# Design review: a minibinder against phosphoribosyl-dephospho-CoA transferase

The starting design was a helical, 66-residue minibinder set against the strands, loops and a neighboring helix of *Klebsiella pneumoniae* phosphoribosyl-dephospho-CoA transferase. All structures and effects on binding here are computed estimates, presumably reasonable but never measured.

Target sequence: MSSTPRPHDLVWLNHASALEAIAEPWVAQQWRAALPVVVRRDVDDQARIPVGVRGMKREQRAAGWVQAHNIVRCVTPEMLVERERLLGSPFVSQPPVQAAIALTLHPWSWRWGVTGSTGYALATEIPVLHAASDLDLLIRAPQPLDREALREWLARVAQLPCRADTQVETPYGAFALNEWLRDGRALLKTSHGARLTATPWHREE

Starting binder sequence: MKIKEYYEKLKDKSPNTRATVYLFYLEERGLDKLLEKALKIAGKEFGDEEKVAEEVYELIEAYEEQ

Computed backbone of the complex, before any changes:
Amino acid sequence: MSSTPRPHDLVWLNHASALEAIAEPWVAQQWRAALPVVVRRDVDDQARIPVGVRGMKREQRAAGWVQAHNIVRCVTPEMLVERERLLGSPFVSQPPVQAAIALTLHPWSWRWGVTGSTGYALATEIPVLHAASDLDLLIRAPQPLDREALREWLARVAQLPCRADTQVETPYGAFALNEWLRDGRALLKTSHGARLTATPWHREE
Amino acid sequence: MKIKEYYEKLKDKSPNTRATVYLFYLEERGLDKLLEKALKIAGKEFGDEEKVAEEVYELIEAYEEQ
């Protein structure tokens, strides 16, 4: 693997015991090493990669940790919106996948991808989508983005065949795009907690 | 007004919107200790977003109903 996995990347582990510090007993019933875990935001003093496992029920979310050397495959949200993957998906007829395809038709100047249940379904071909599923979108923004271009993104998202939510990831955390554009401030979720900020591309507020 | 009225007005909004309005509610009223607790709840990256919004609401409601 070329670089450290980032929040929302899906990673596969070399064996089941590589998944550390899971407290939830349902994980053993619903997760196997053949299934990915998702990178989340957290930090520990052992330089482990913070990960999470999603269960069948919405409330089944289990936080854990992995050592980087136990990661054998990484799929990013951006890889999941490559045209061939979207068009070849078993779920191509589902509204969230159709919505992702529609977004690929515009030449956005930033890297973006899908997360959440759509990302999981695209990465694993496991049927976790239904017709009413929302589409979770991620923009990778290592540098500030033009506000008018971001308003154009939201305008196109509003025309999609399903509800879609956009998060923007800066070097300091992630925030909901519609809230920031509407209010000039948003909740920034960081590895150390959350803060309200008007300047999500700045280290401190 | 009280947080319960906001809850009723916001039930058609996304969980992230509801949580953010609750945080602004606390900030506007200068309830800094409660805001700090609410930010820890709202900042959970890998949580059930609906449950997070409900936990923030319950934190404020409990304070107001003492």

On the binder's second helix, L23 lay against target L187 and L196, F24 against target R185 and L196, and E27 formed a salt bridge with that same arginine. Binder L39, on the third helix, met target A194 and R195. In the following loop, binder E45 and D48 paired with target R41 and R58, respectively, while binder F46 nestled among target V38, R40, G52, V53, R61 and A62.

## Step 1: Y7→K/L10→I

Neither Y7 nor L10, on the binder's first helix, had a steady target contact. The binder bearing Y7→K/L10→I was predicted to stick to the target worse than the starting design. The new side chains made no steady contact either. Binder N16 and L39 gained hydrogen bonds, and L39 left target R195, but these shifts did not explain the decline.

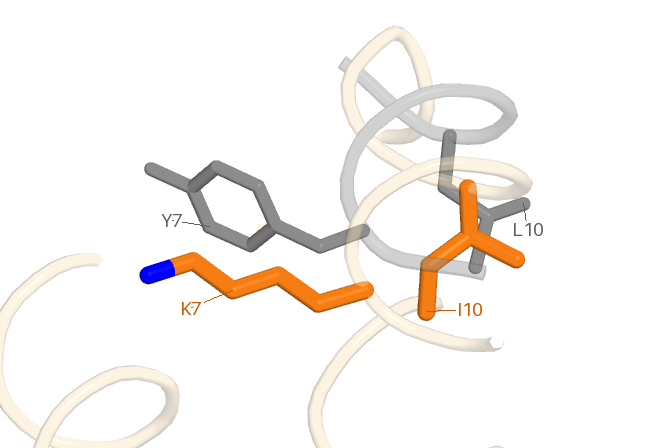
Binder Y7→K/L10→I, with old side chains gray and new ones orange; target residues, blue in other close-ups, are too distant to appear. Dashes in these pictures mark polar contacts in a single prediction; the description keeps to bonds found in a majority of the models.

## Step 2: T20→K/G47→Y

Binder T20, on the second helix, grazed target L187, and loop residue G47 grazed target R61. With T20→K/G47→Y, binding was expected to decrease slightly relative to the start. K20 formed salt bridges with target E179 and D183 but sat near the positive R182, while Y47 added little. Repulsion and lost packing at binder L23 and L39 may have outweighed the new bridges.

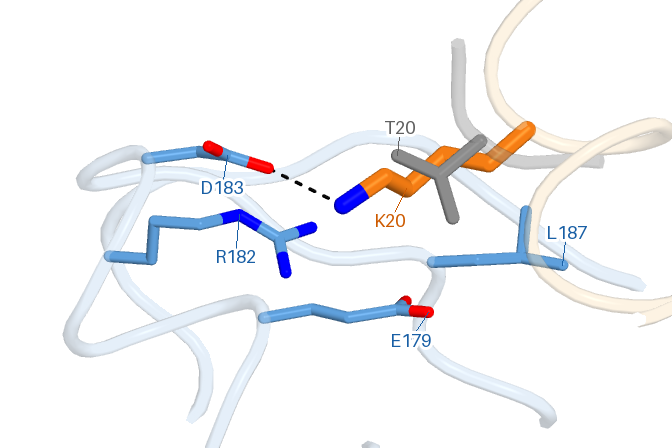
Binder T20→K with target E179, R182, D183 and L187.

## Step 3: G43→A

G43, on the binder's third helix, lightly touched target A194. With G43→A included, the binder was predicted to underperform the start by a wide margin. No reliable bound arrangement emerged. Glycine probably let this helix approach the target so closely that even a methyl group could not fit.

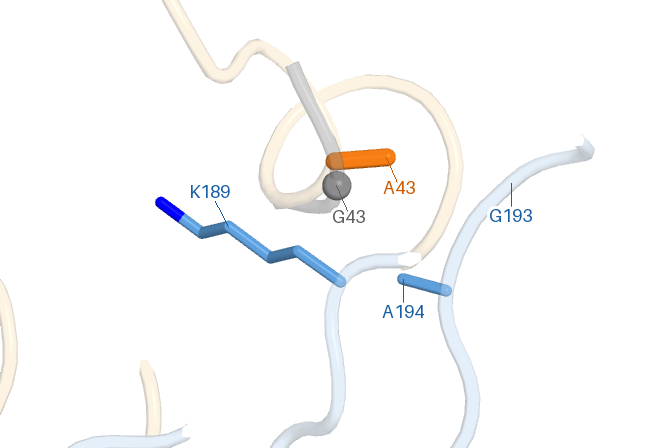
Binder G43→A with target K189, G193 and A194.

## Step 4: F46→D

Binder F46 filled the patch around target V38, G52, V53 and A62. The binder bearing F46→D held the target less well than the start in the prediction. D46 touched only target R61, to which it made a backbone hydrogen bond. A short, charged side chain apparently could not replace a ring spread over nonpolar groups and arginine stems.

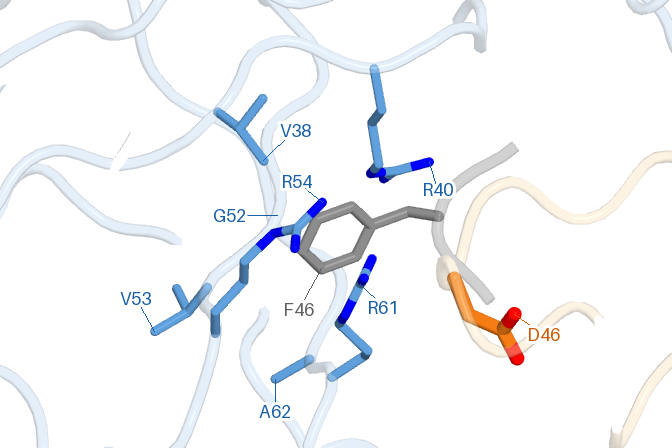
Binder F46→D with target V38, R40, G52, V53, R54, R61 and A62.

## Step 5: F24→D/F46→E

Binder F24 rested on target R185 and L196, and binder F46 on the patch around target V38. Once F24→D/F46→E was introduced, binding was expected to fall far below that of the start. The binder could not be placed with confidence. Losing aromatic packing at two sites was the likely cause, though neither substitution's share could be separated.

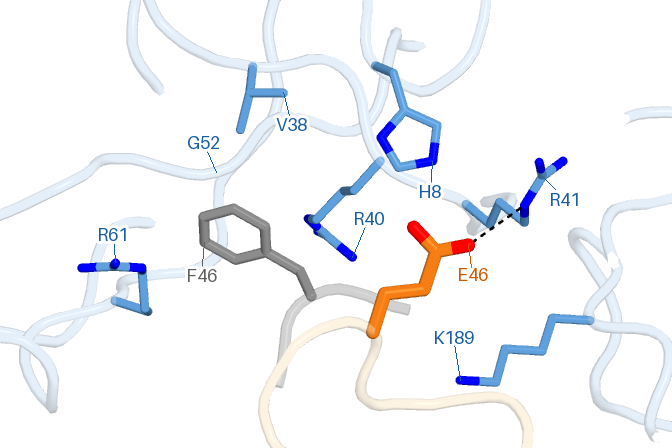
Binder F46→E with target residues including V38, R40, R41 and R61.

## Step 6: E45→D

Binder loop residue E45 lay along target R41 in a salt bridge. With E45→D in place, the binder was predicted to outbind the start. D45 kept both interactions and added a hydrogen bond to the R41 backbone, while binder N16 gained one to target E179. The shorter acid seemed better placed to engage both parts of the arginine. E45→D was carried forward in the best design so far.

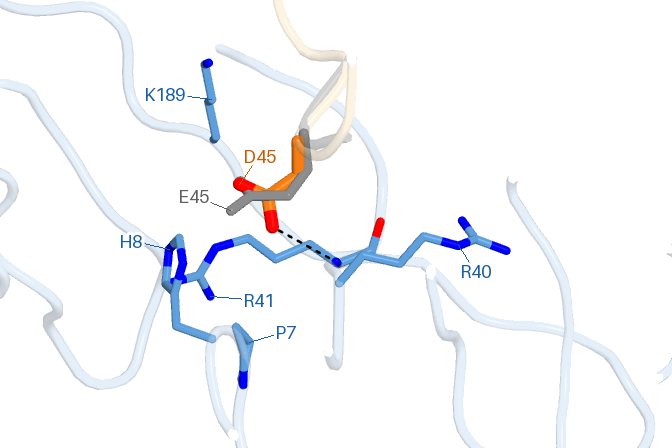
Binder E45→D with target P7, H8, R40, R41 and K189.

## Step 7: L23→Y/F46→D

Binder L23 contacted target L187 and L196, and binder F46 occupied its nonpolar patch. The binder bearing L23→Y/F46→D was modelled as sticking far worse than the best design so far. Y23 kept both leucine contacts, and D46 paired with target R40 and hydrogen-bonded to the R41 backbone. These polar contacts probably failed to replace the ring. Tyrosine may also have disturbed the second helix, around which contacts with target E179 and L196 were lost.

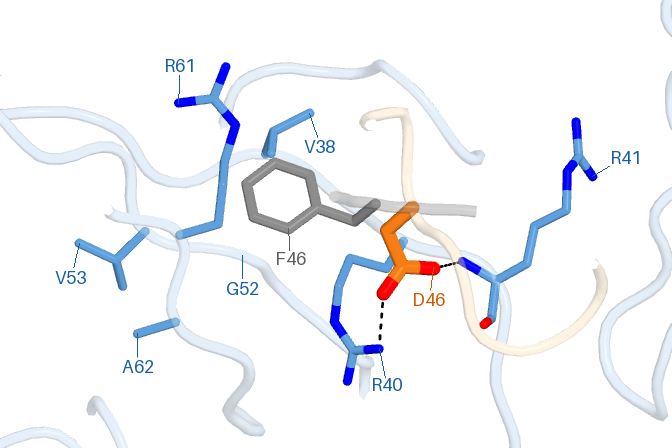
Binder F46→D with target residues including V38, R40, R41 and R61.

## Step 8: E27→K/G47→E

Binder E27 paired with target R185, and G47 only brushed target R61. For the E27→K/G47→E variant, binding was expected to stay about level with the best design so far. K27 leaned on target L196, and E47 remained peripheral. Binder E28 took over the bridge to R185, which may have cushioned the charge reversal. Neither substitution was kept.

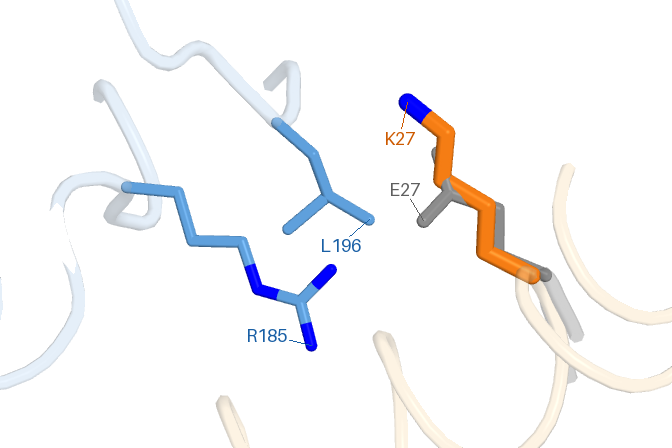
Binder E27→K with target R185 and L196.

## Step 9: E27→D/D45→E

Binder E27 and D45 formed salt bridges with target R185 and R41, respectively. With E27→D/D45→E included, the binder was predicted to lag far behind the best design so far. No dependable placement was found. Because E45 merely restored the starting residue, suspicion fell mainly on D27, whose shorter side chain may have suited the helix or its surroundings poorly.

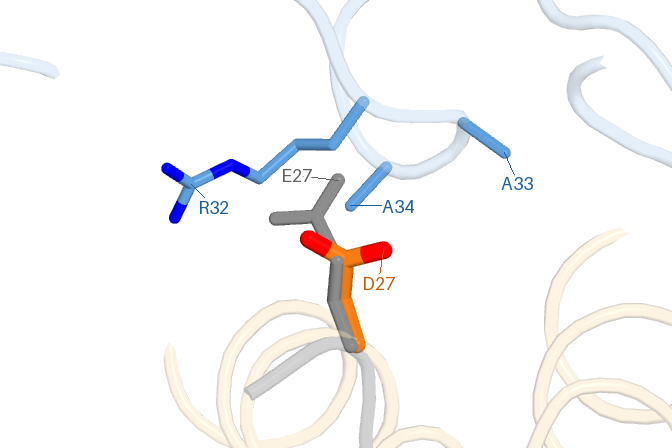
Binder E27→D with target R32, A33 and A34, the old binder laid onto the new pose.

## Step 10: T17→D/V56→I

T17, on the binder's second helix, hydrogen-bonded to target E179, while V56, on its fourth, had no steady target contact. The binder bearing T17→D/V56→I was predicted to stick about as well as the best design so far. D17 sat near the like-charged E179 but bridged to target R182, and these effects may have cancelled. I56 stayed out of the interface, and the pair was dropped.

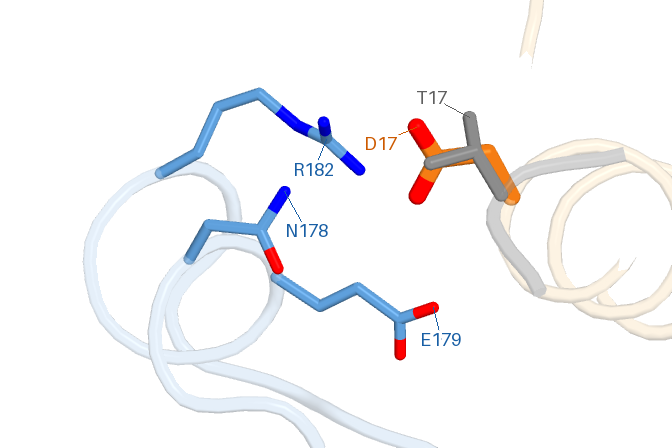
Binder T17→D with target N178, E179 and R182.

## Step 11: F24→Y/G47→A

Binder F24 lay against target R185 and L196, and G47 skimmed target R61. Once F24→Y/G47→A was made, binding was expected to increase over the best design so far. Y24 retained the L196 contact, and A47 made a backbone hydrogen bond to R61. Alanine may have steadied the loop, but neither substitution was tried alone. Both were carried forward.

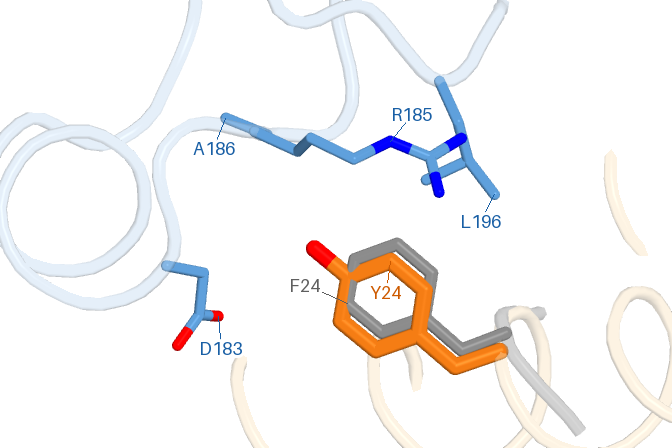
Binder F24→Y with target D183, R185, A186 and L196.

## Step 12: E27→L/A42→Y

Binder E27 bridged to target R185, while A42, on the third helix, just reached target L187 and K189. With E27→L/A42→Y present, the binder was predicted to underperform the best design so far severely. L27 traded the bridge for contact with target L196, and Y42 pressed against target L187, K189 and A194. Binder T17 and T20 lost their hydrogen bonds to target E179. The bulky tyrosine may have shifted the binder, although the lost bridge could also have mattered.

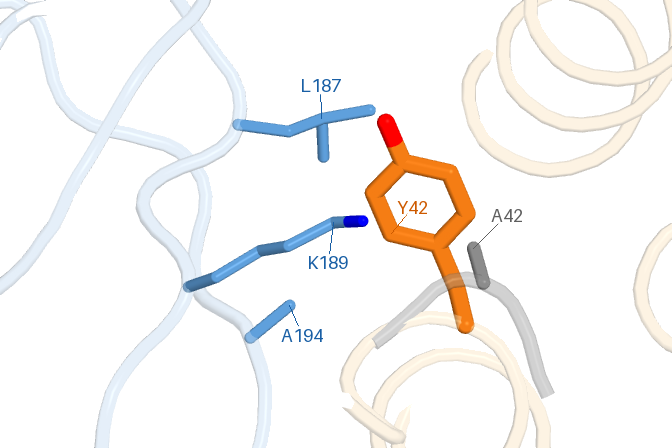
Binder A42→Y with target L187, K189 and A194.

## Step 13: S14→T/A47→E

Binder loop residue S14 had no steady partner, and A47 made a backbone hydrogen bond to target R61. The binder bearing S14→T/A47→E was computed to hold on about as well as the best design so far. T14 grazed target R163, and E47 preserved the backbone bond, which apparently did not require alanine. Neither was retained.

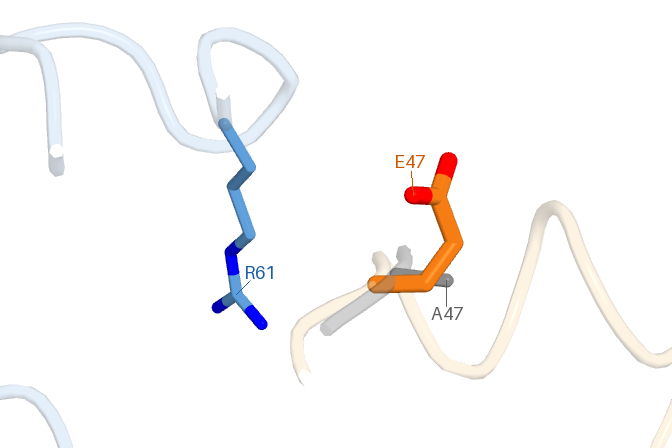
Binder A47→E with target R61.

## Step 14: T20→I/A47→D

Binder T20 hydrogen-bonded to target E179, and A47 to target R61. With T20→I/A47→D, expected binding stayed roughly level with the best design so far. I20 rested against target E179 and L187, and the backbone bond to R61 passed from binder position 47 to F46. New contacts plausibly balanced the lost ones, and the variant was set aside.

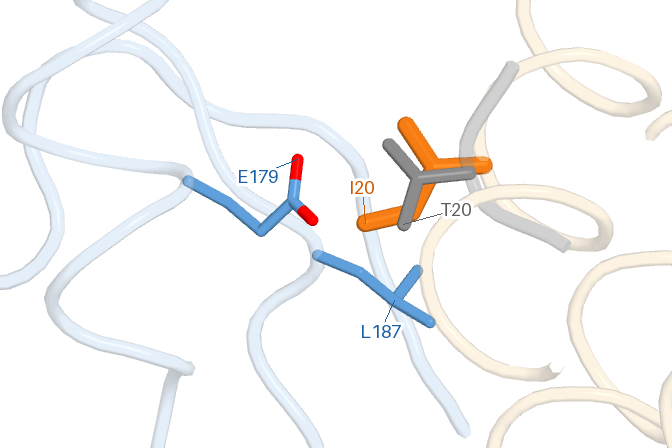
Binder T20→I with target E179 and L187.

## Step 15: T17→D

Binder T17 made a backbone hydrogen bond to target E179. With T17→D alone, the binder was predicted to underperform the best design so far. D17 put a negative charge beside E179, and binder T20 lost its hydrogen bond there. Unlike in step 10, no bridge to target R182 formed, so the repulsion probably went uncompensated.

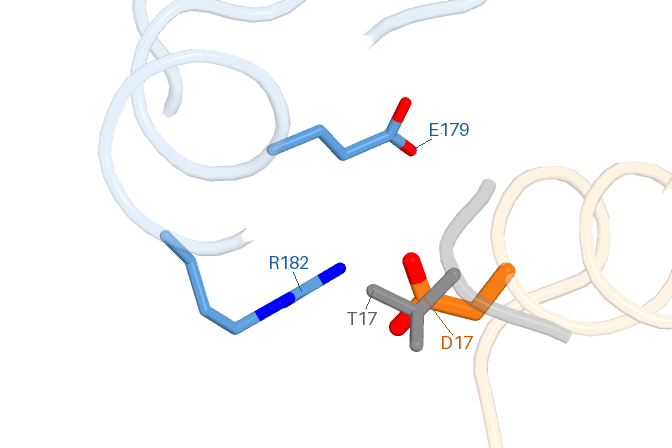
Binder T17→D with target E179 and R182.

## Step 16: E27→V/A47→W

Binder E27 paired with target R185, and A47 hydrogen-bonded to target R61. The binder bearing E27→V/A47→W was predicted to stick about as well as the best design so far. V27 only brushed target L196, whereas W47 spread over target R61, A62 and A63. The added packing may have offset the missing salt bridge. Neither substitution was adopted.

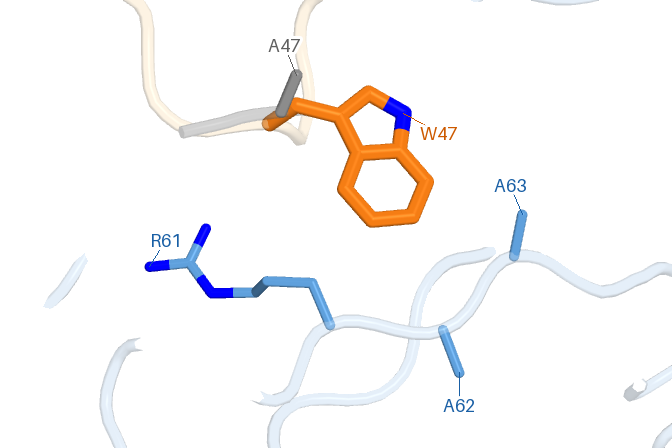
Binder A47→W with target R61, A62 and A63.

## Step 17: A19→R/V21→F

A19 and V21, on the binder's second helix, had no steady target contacts. Once A19→R/V21→F was added, binding was expected to rise above that of the best design so far. R19 formed a salt bridge with target E179 and lay across L187, despite the nearby positive charge of target K189. Binder Y24 gained packing and a hydrogen bond with target D183. Arginine's reach offered the likelier explanation, though F21, still without a steady contact, could have helped indirectly. Both were carried forward.

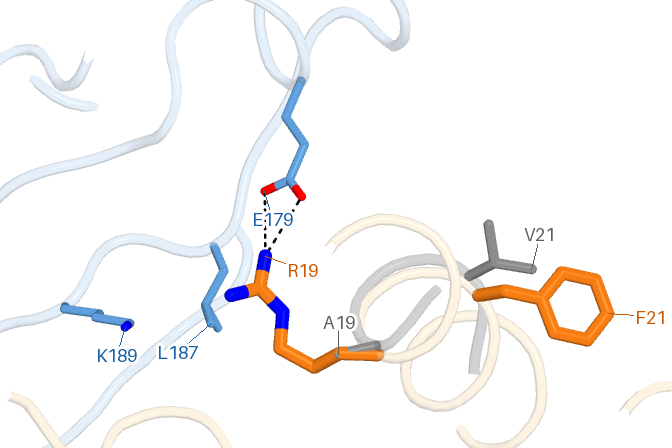
Binder A19→R/V21→F with target E179, L187 and K189.

## Step 18: A42→D/D45→Y

Binder A42 lightly touched target L187 and K189, while D45 lay against target R41 and hydrogen-bonded to its backbone. With A42→D/D45→Y included, the binder was predicted to fall far short of the best design so far. Its position on the target became uncertain. A charge beside target L187, loss of the aspartate's hold on R41, or both may have been responsible.

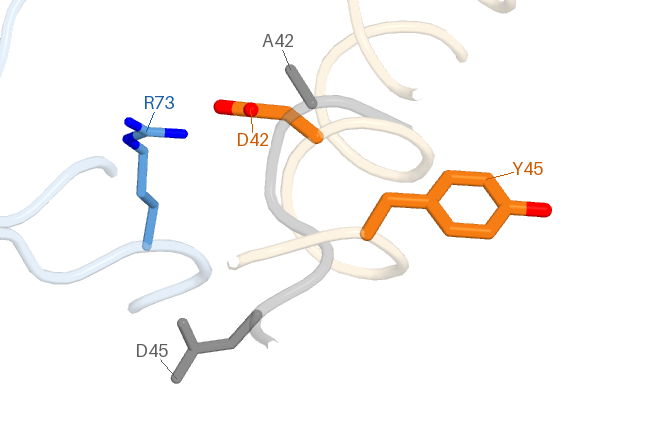
Binder A42→D/D45→Y with target R73, the old binder laid onto the new pose.

## The final design

The best design overall came from step 17 and carried A19→R/V21→F/F24→Y/E45→D/G47→A. It was predicted to bind far better than the start, with a confidently modelled interface.

Final binder sequence: MKIKEYYEKLKDKSPNTRRTFYLYYLEERGLDKLLEKALKIAGKDFADEEKVAEEVYELIEAYEEQ

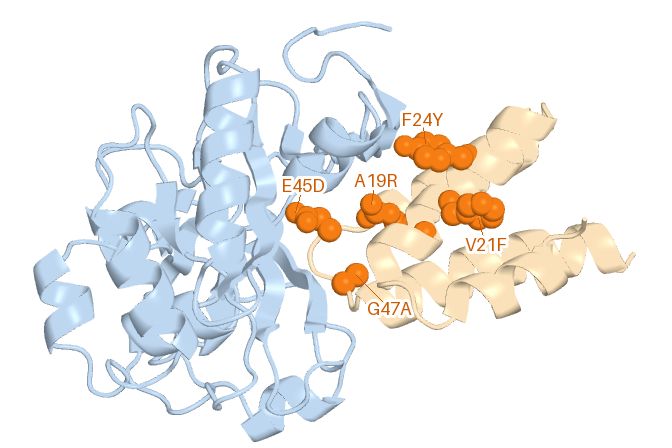
The whole final complex, with the target pale blue, the binder pale orange and side chains that differ from the start as orange spheres.

## What this target wants from a binder

In the binder's loop, the predictions favored phenylalanine at 46 over acidic residues for the patch around target V38 and V53, and aspartate at 45 against target R41. Position 47 appeared tolerant, with alanine, acids and tryptophan all found in comparable designs.

On the binder's second helix, they favored arginine at 19 and threonine at 20 facing target E179, leucine at 23 against target L196, and tyrosine at 24 reaching target D183 and L196. Much of this evidence came from paired substitutions. Glutamate at 27 supplied a bridge to target R185, although two variants held level without it.

The predictions also favored keeping the binder's third helix small where it approached the target, with glycine at 43 and, less certainly, alanine at 42. They argued against acids at 46, an uncompensated negative charge at 17 and, probably, aspartate at 27.